The target was profilin, an actin-binding protein, from Calanoida: MSWQQYVDTQMIQKQMSKAAIAGQDGSIWAKSNGFNLTPDEVKKILDSYNDPSILASGGINIEGRKYFFLSGTDDVIRGKQGKGGVHLVKTTQTLLIGIYEEPMAPAQAATITESLGEYLKGFGY

The starting binder was a 124-residue nanobody: QVQLVESGGGLVQAGGSLTLSCVASGRTFSILVMGWFRQAPGKEREFVAAISWDFGFTNYADSVKGRFTISRDDAKNTVYLQMNSLKPEETAVYYCAAMEYVGAPSRPSNYDYWGQGTQVTVSS

The site lay where profilin's N-terminal and C-terminal helices run alongside each other. It was largely aromatic, with Trp3 and Tyr6 on one side and Tyr119, Phe123 and the terminal Tyr125 on the other. Residues are numbered sequentially along each chain, not by an antibody scheme.

At the start, the binder's CDR1 placed Leu32 against profilin's Met1, and Val33 against Tyr119 and Phe123. From CDR2, Asp54 and Phe55 met the N-terminal segment, while Ala50, Ser52, Phe57 and Asn59 gathered around the target's Phe123. From CDR3, Val102 rested on profilin's Gln10, Leu116 and Tyr119, and Pro105 on Gly122 and Phe123.

All structures here were computed, so every effect on binding is a prediction and none was measured. Each step made one substitution in the baseline, the best design up to that point.

## Step 1: I31L

With the starting design as the baseline, I31L left predicted affinity about where it was. Neither isoleucine nor leucine at this CDR1 position held a consistent contact with profilin, so moving the side chain's branch point presumably had little to act on. Ile31 stayed.

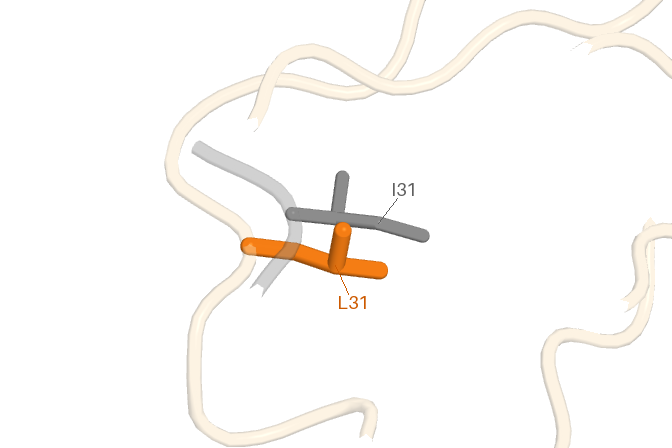
The I31L substitution, with the old side chain in gray and the new one in orange; target residues, blue in these close-ups, are too distant to be drawn here. Dashes in these pictures mark polar contacts in a single prediction; some don't hold up in repeat predictions, and the text doesn't count them.

## Step 2: P105Y

The predicted affinity for P105Y was compromised. The binder's Pro105 had lain against profilin's Gly122 and Phe123, but the tyrosine variant could not be placed reliably on the target. Glycine leaves the helix surface exposed to a close approach, which a compact proline ring suits. Tyrosine may have been too large, or may have relaxed a loop that proline held in shape. Pro105 was kept.

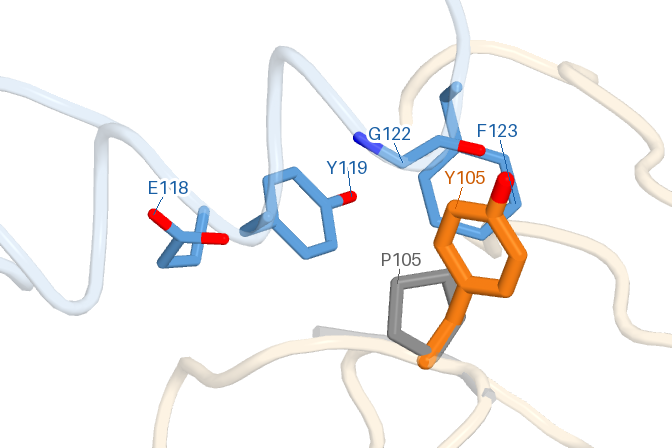
P105Y laid onto the earlier design's pose, with target residues Glu118, Tyr119, Gly122 and Phe123.

## Step 3: F55W

Once F55W was introduced, the modelled interaction persisted at much the same strength. The binder's Phe55 had contacted profilin's Trp3 and Tyr6. Tryptophan kept these and reached across to Tyr119, Leu120, Phe123 and Tyr125, while the binder's Asn59 lost its packing against Phe123. There was evidently room for a larger ring, but the wider footprint brought no net benefit and was not adopted.

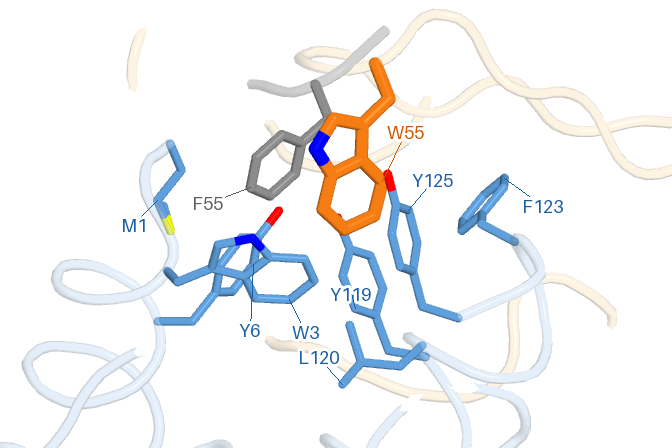
F55W with target residues Met1, Trp3, Tyr6, Tyr119, Leu120, Phe123 and Tyr125.

## Step 4: V33I

Against the baseline, V33I lowered predicted affinity sharply. The binder's Val33 had sat against profilin's Tyr119 and Phe123, and with isoleucine no dependable binding arrangement emerged. The two side chains differ by just a methylene group, which suggests that valine already filled the space beside those rings. Val33 remained.

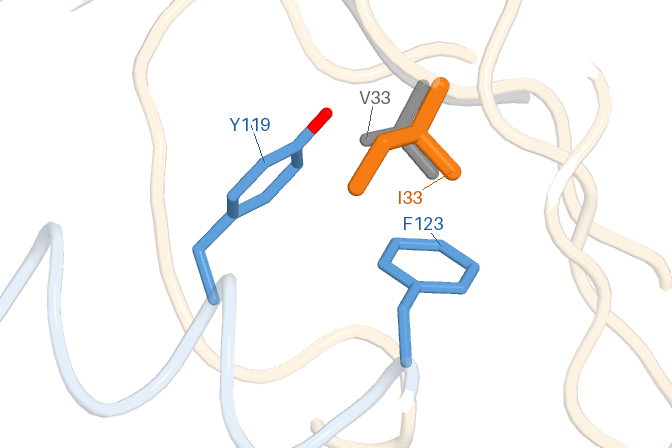
V33I with target residues Tyr119 and Phe123.

## Step 5: A104V

For A104V, computed affinity was reduced. The CDR3 alanine had only grazed profilin's Glu118 and Tyr119, yet valine left the binder's position uncertain. A light contact need not mean spare room: the branched side chain may have crowded the helix or altered the loop. The alanine was retained.

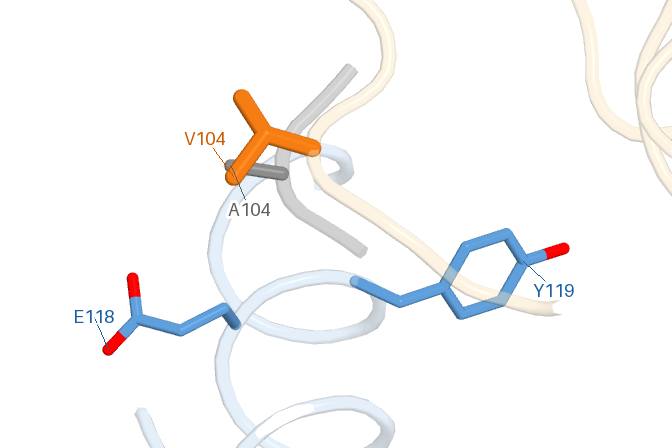
A104V with target residues Glu118 and Tyr119.

## Step 6: S52D

With S52D in place, the predicted interaction was essentially unaltered. The binder's Ser52 had touched profilin's Phe123. Aspartate preserved that contact and hydrogen-bonded to the target's Tyr6 and Tyr119, and the binder's Met99 also came against Tyr119. Tyrosine hydroxyls are good partners for a carboxylate, but the cost of stripping water from the charge may have cancelled the gain. The baseline kept serine.

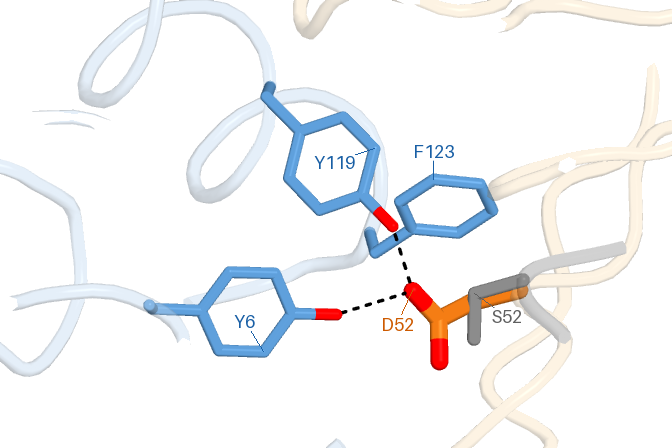
S52D with target residues Tyr6, Tyr119 and Phe123.

## Step 7: F55Y

F55Y held predicted affinity near the baseline. Where phenylalanine had met profilin's Trp3 and Tyr6, tyrosine lay against Met1 and Ser2 and hydrogen-bonded to their backbone. This looked like an even exchange of aromatic packing for polar contacts at the chain terminus. As with tryptophan, another ring was tolerated without advantage, and Phe55 stayed.

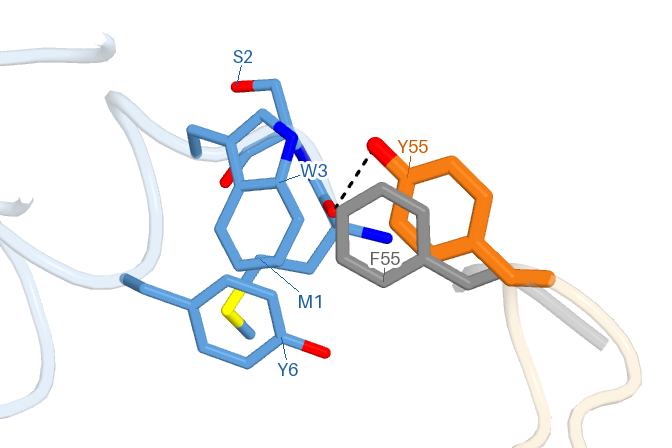
F55Y with target residues Met1, Ser2, Trp3 and Tyr6.

## Step 8: P105R

Predicted affinity for P105R was diminished. Proline's fit against profilin's Gly122 and Phe123 gave way to a complex that could not be modelled with confidence, although the target's Glu118 was nearby as a possible partner for arginine. Since an aromatic and a charged replacement both did worse, proline's compactness or backbone restraint was probably what mattered. It was kept again.

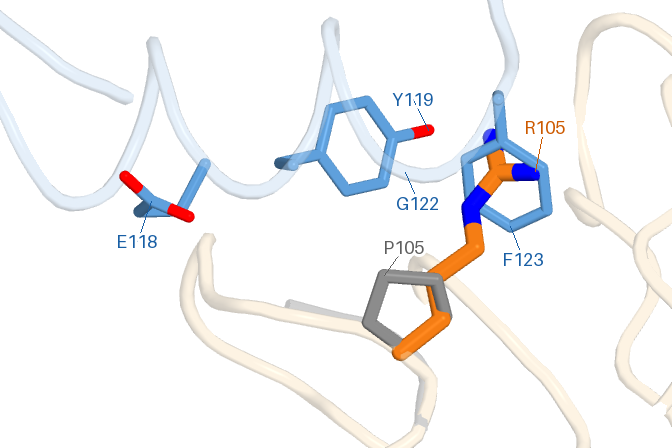
P105R laid onto the earlier design's pose, with target residues Glu118, Tyr119, Gly122 and Phe123.

## Step 9: N59Q

After N59Q was introduced, the computed interaction stayed about as strong. Like the binder's asparagine, glutamine hydrogen-bonded to the backbone of profilin's Gly122 and leaned on Phe123. The amide apparently did the same job on a longer tether, and the baseline continued with Asn59.

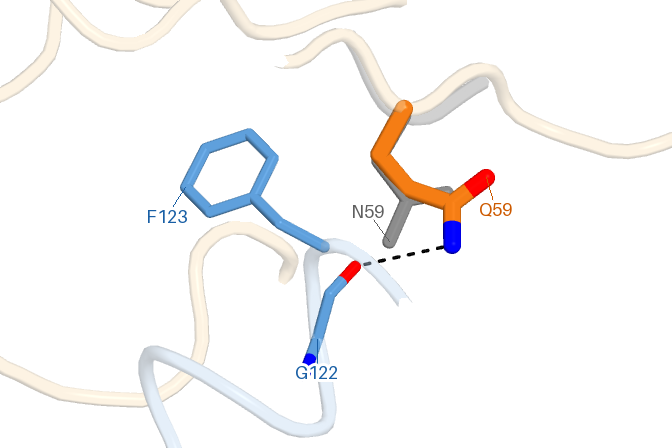
N59Q with target residues Gly122 and Phe123.

## Step 10: F57V

Relative to the baseline, F57V raised predicted affinity. The binder's Phe57 had contacted profilin's Phe123 and Tyr125, whereas valine met only Phe123, and Asn59 lost its packing there. However, the binder's Phe55 now extended to the target's Tyr119, Leu120 and Tyr125. The likely reading is that the ring at 57 had kept its neighbour from settling between the helices. Val57 was carried forward in the new baseline.

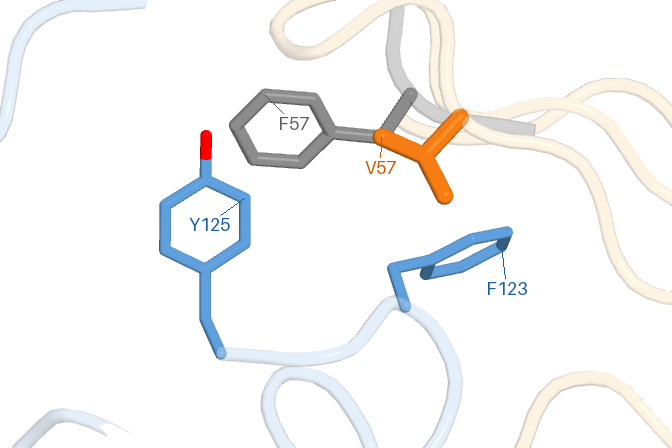
F57V with target residues Phe123 and Tyr125.

## Step 11: S52D

Predicted affinity for S52D, now made alongside Val57, was severely compromised. Serine had still been touching profilin's Phe123, but this time aspartate yielded no trustworthy model of the complex. The same substitution had been neutral beside Phe57, so its effect depended on context. Perhaps the resettled CDR2 left less room or less water for a carboxylate, though the contacts did not establish this. Ser52 was retained.

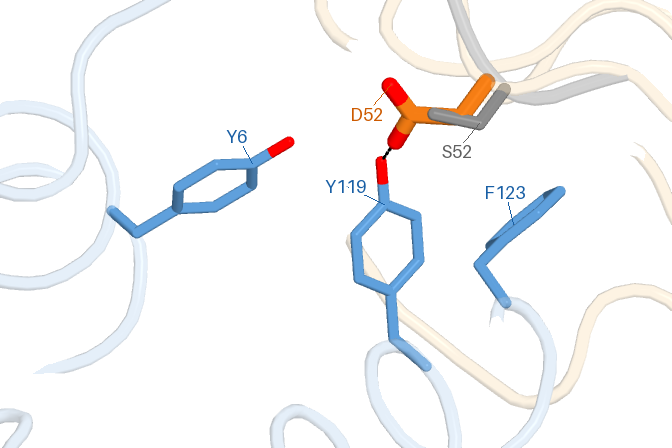
S52D in the Val57 design, with target residues Tyr6, Tyr119 and Phe123.

## Step 12: V57T

Once V57T was introduced, the predicted interaction strengthened. Valine's nonpolar contact with profilin's Phe123 was replaced by a hydrogen bond to that residue's backbone, and the binder's Ser52 gained a hydrogen bond to Tyr119. Threonine has nearly valine's shape, with a hydroxyl in place of a methyl. It plausibly preserved the room for Phe55 while satisfying an exposed backbone group at the helix end. Thr57 entered the baseline.

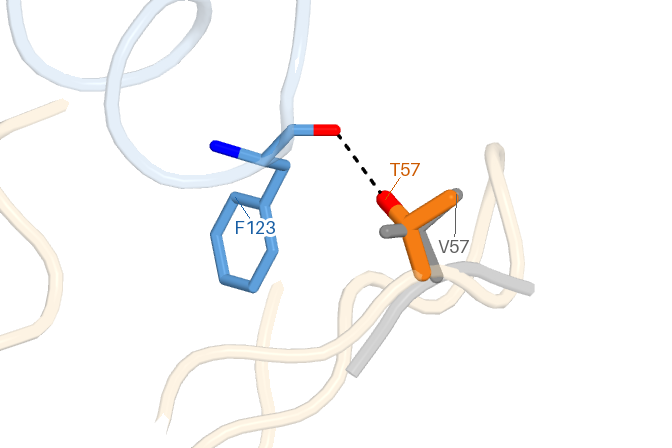
V57T with target residue Phe123.

## Step 13: A50I

Compared with the Thr57 baseline, A50I lowered predicted affinity. Isoleucine contacted profilin's Phe123 as alanine had, and the binder's Met99 picked up Tyr119. But the hydrogen bonds from Ser52 to Tyr119 and from Thr57 to the Phe123 backbone both disappeared. The added bulk probably nudged CDR2 out of position, and Ala50 stayed.

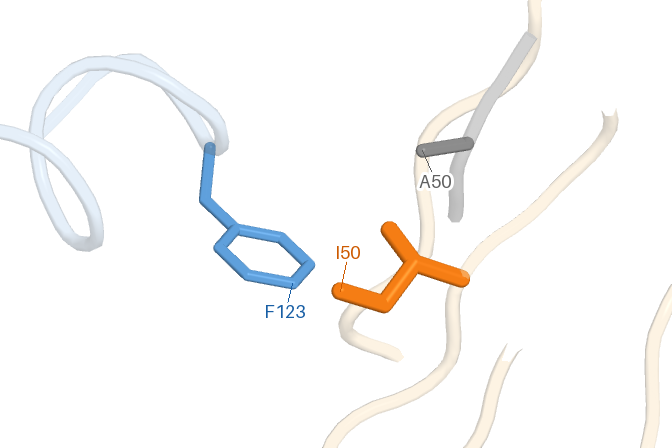
A50I with target residue Phe123.

## Step 14: F55V

For F55V, computed affinity was greatly reduced. The binder's Phe55 had by now spanned profilin's Trp3, Tyr6, Tyr119, Leu120 and Tyr125, while valine held no lasting contact. Ala50 also lost the target's Phe123, Asp54 lost its packing against Met1, and Ser52 lost its hydrogen bond to Tyr119, with only Thr57 gaining some packing against Phe123. Given the earlier tolerance of tryptophan and tyrosine, the position seemed to need a large ring to reach the target. Phe55 was kept.

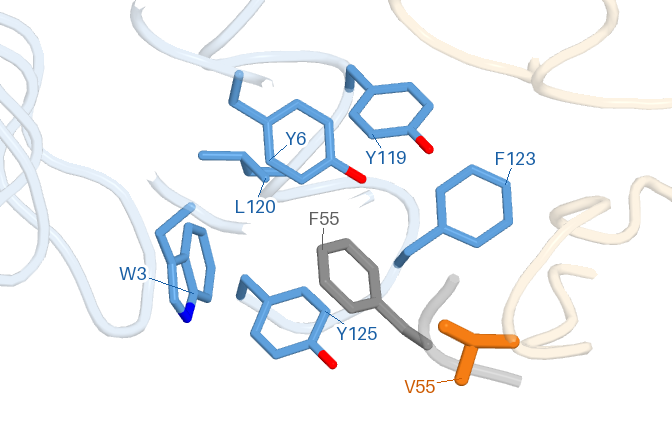
F55V with target residues Trp3, Tyr6, Tyr119, Leu120, Phe123 and Tyr125.

## Step 15: G103E

On introducing G103E, the modelled interaction weakened. The CDR3 glycine had brushed profilin's Ser115, Glu118 and Tyr119, and glutamate only skimmed Ser115 and Tyr119. The binder's Asn59 and Met99 gained packing against Gly122 and Tyr119, respectively, while Ser52 lost its hydrogen bond. Repulsion from the target's Glu118, or the loss of glycine's backbone freedom, could explain the decline. Gly103 remained.

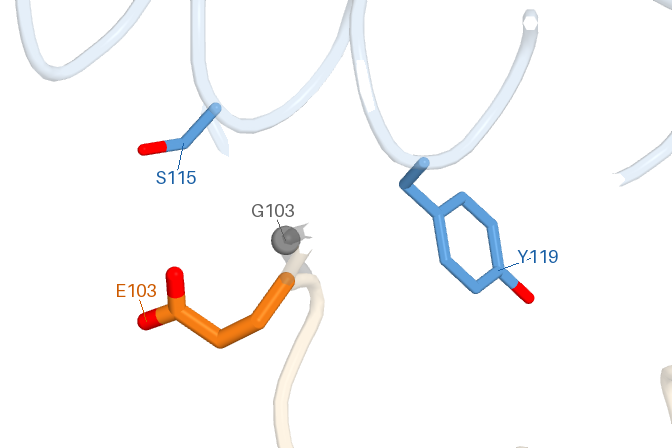
G103E with target residues Ser115 and Tyr119.

## Step 16: T58D

T58D kept predicted affinity at about the baseline level. Both threonine and aspartate at this CDR2 position were only marginally in contact with profilin's Gly122 and Phe123. The binder's Ser52 again lost its hydrogen bond to Tyr119, suggesting that this bond alone did not account for the earlier declines. The substitution was not adopted.

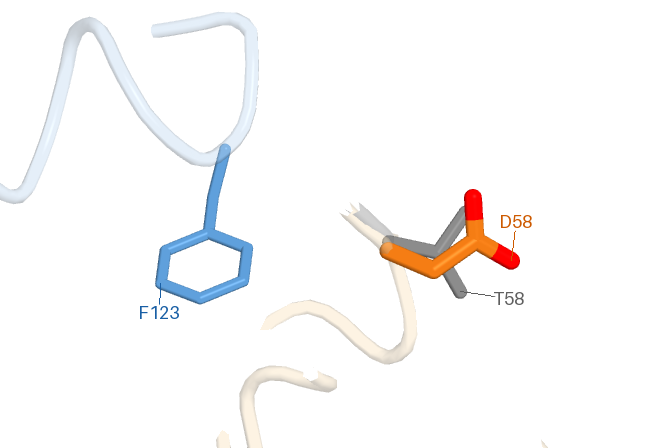
T58D with target residue Phe123.

## The resulting design

The best design overall came from step 12: QVQLVESGGGLVQAGGSLTLSCVASGRTFSILVMGWFRQAPGKEREFVAAISWDFGTTNYADSVKGRFTISRDDAKNTVYLQMNSLKPEETAVYYCAAMEYVGAPSRPSNYDYWGQGTQVTVSS

It differed from the start only by F57T, reached by way of valine, yet its predicted binding was far better and its interface was modelled with confidence.

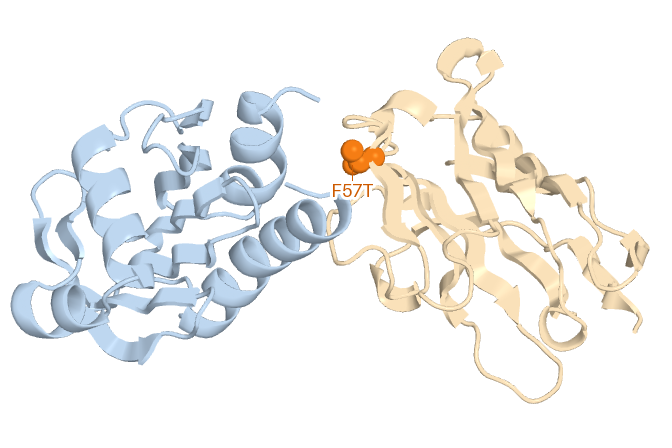
The whole final complex, with profilin in pale blue, the binder in pale orange and the changed side chain, Thr57, as orange spheres.

## What this profilin asks of a binder

The predictions favored a large aromatic at binder position 55, with phenylalanine bridging profilin's Trp3 and Tyr6 to Tyr119, Leu120 and Tyr125. Beside it, they favored a small residue at 57, best of all a threonine bonded to the Phe123 backbone. Around the target's Tyr119 and Phe123, the preference was for compact side chains: Val33, Ala50, Ser52, Gly103, Ala104 and Pro105.

Either amide served at 59 to bond to the Gly122 backbone. The binder's Leu32 on Met1, Asp54 bonded to Met1 and Tyr6, and Val102 against Gln10, Leu116 and Tyr119 completed the interface, though none was varied. Peripheral positions 31 and 58 were indifferent to the changes tried.

The models argued against losing the ring at 55, keeping one at 57, adding bulk at 33, 50, 104 or 105, and placing an acid at 103, or at 52 once 57 was small. Extra contacts alone did not improve predicted affinity; this surface appeared to favor one well-seated aromatic surrounded by small, close-fitting neighbours.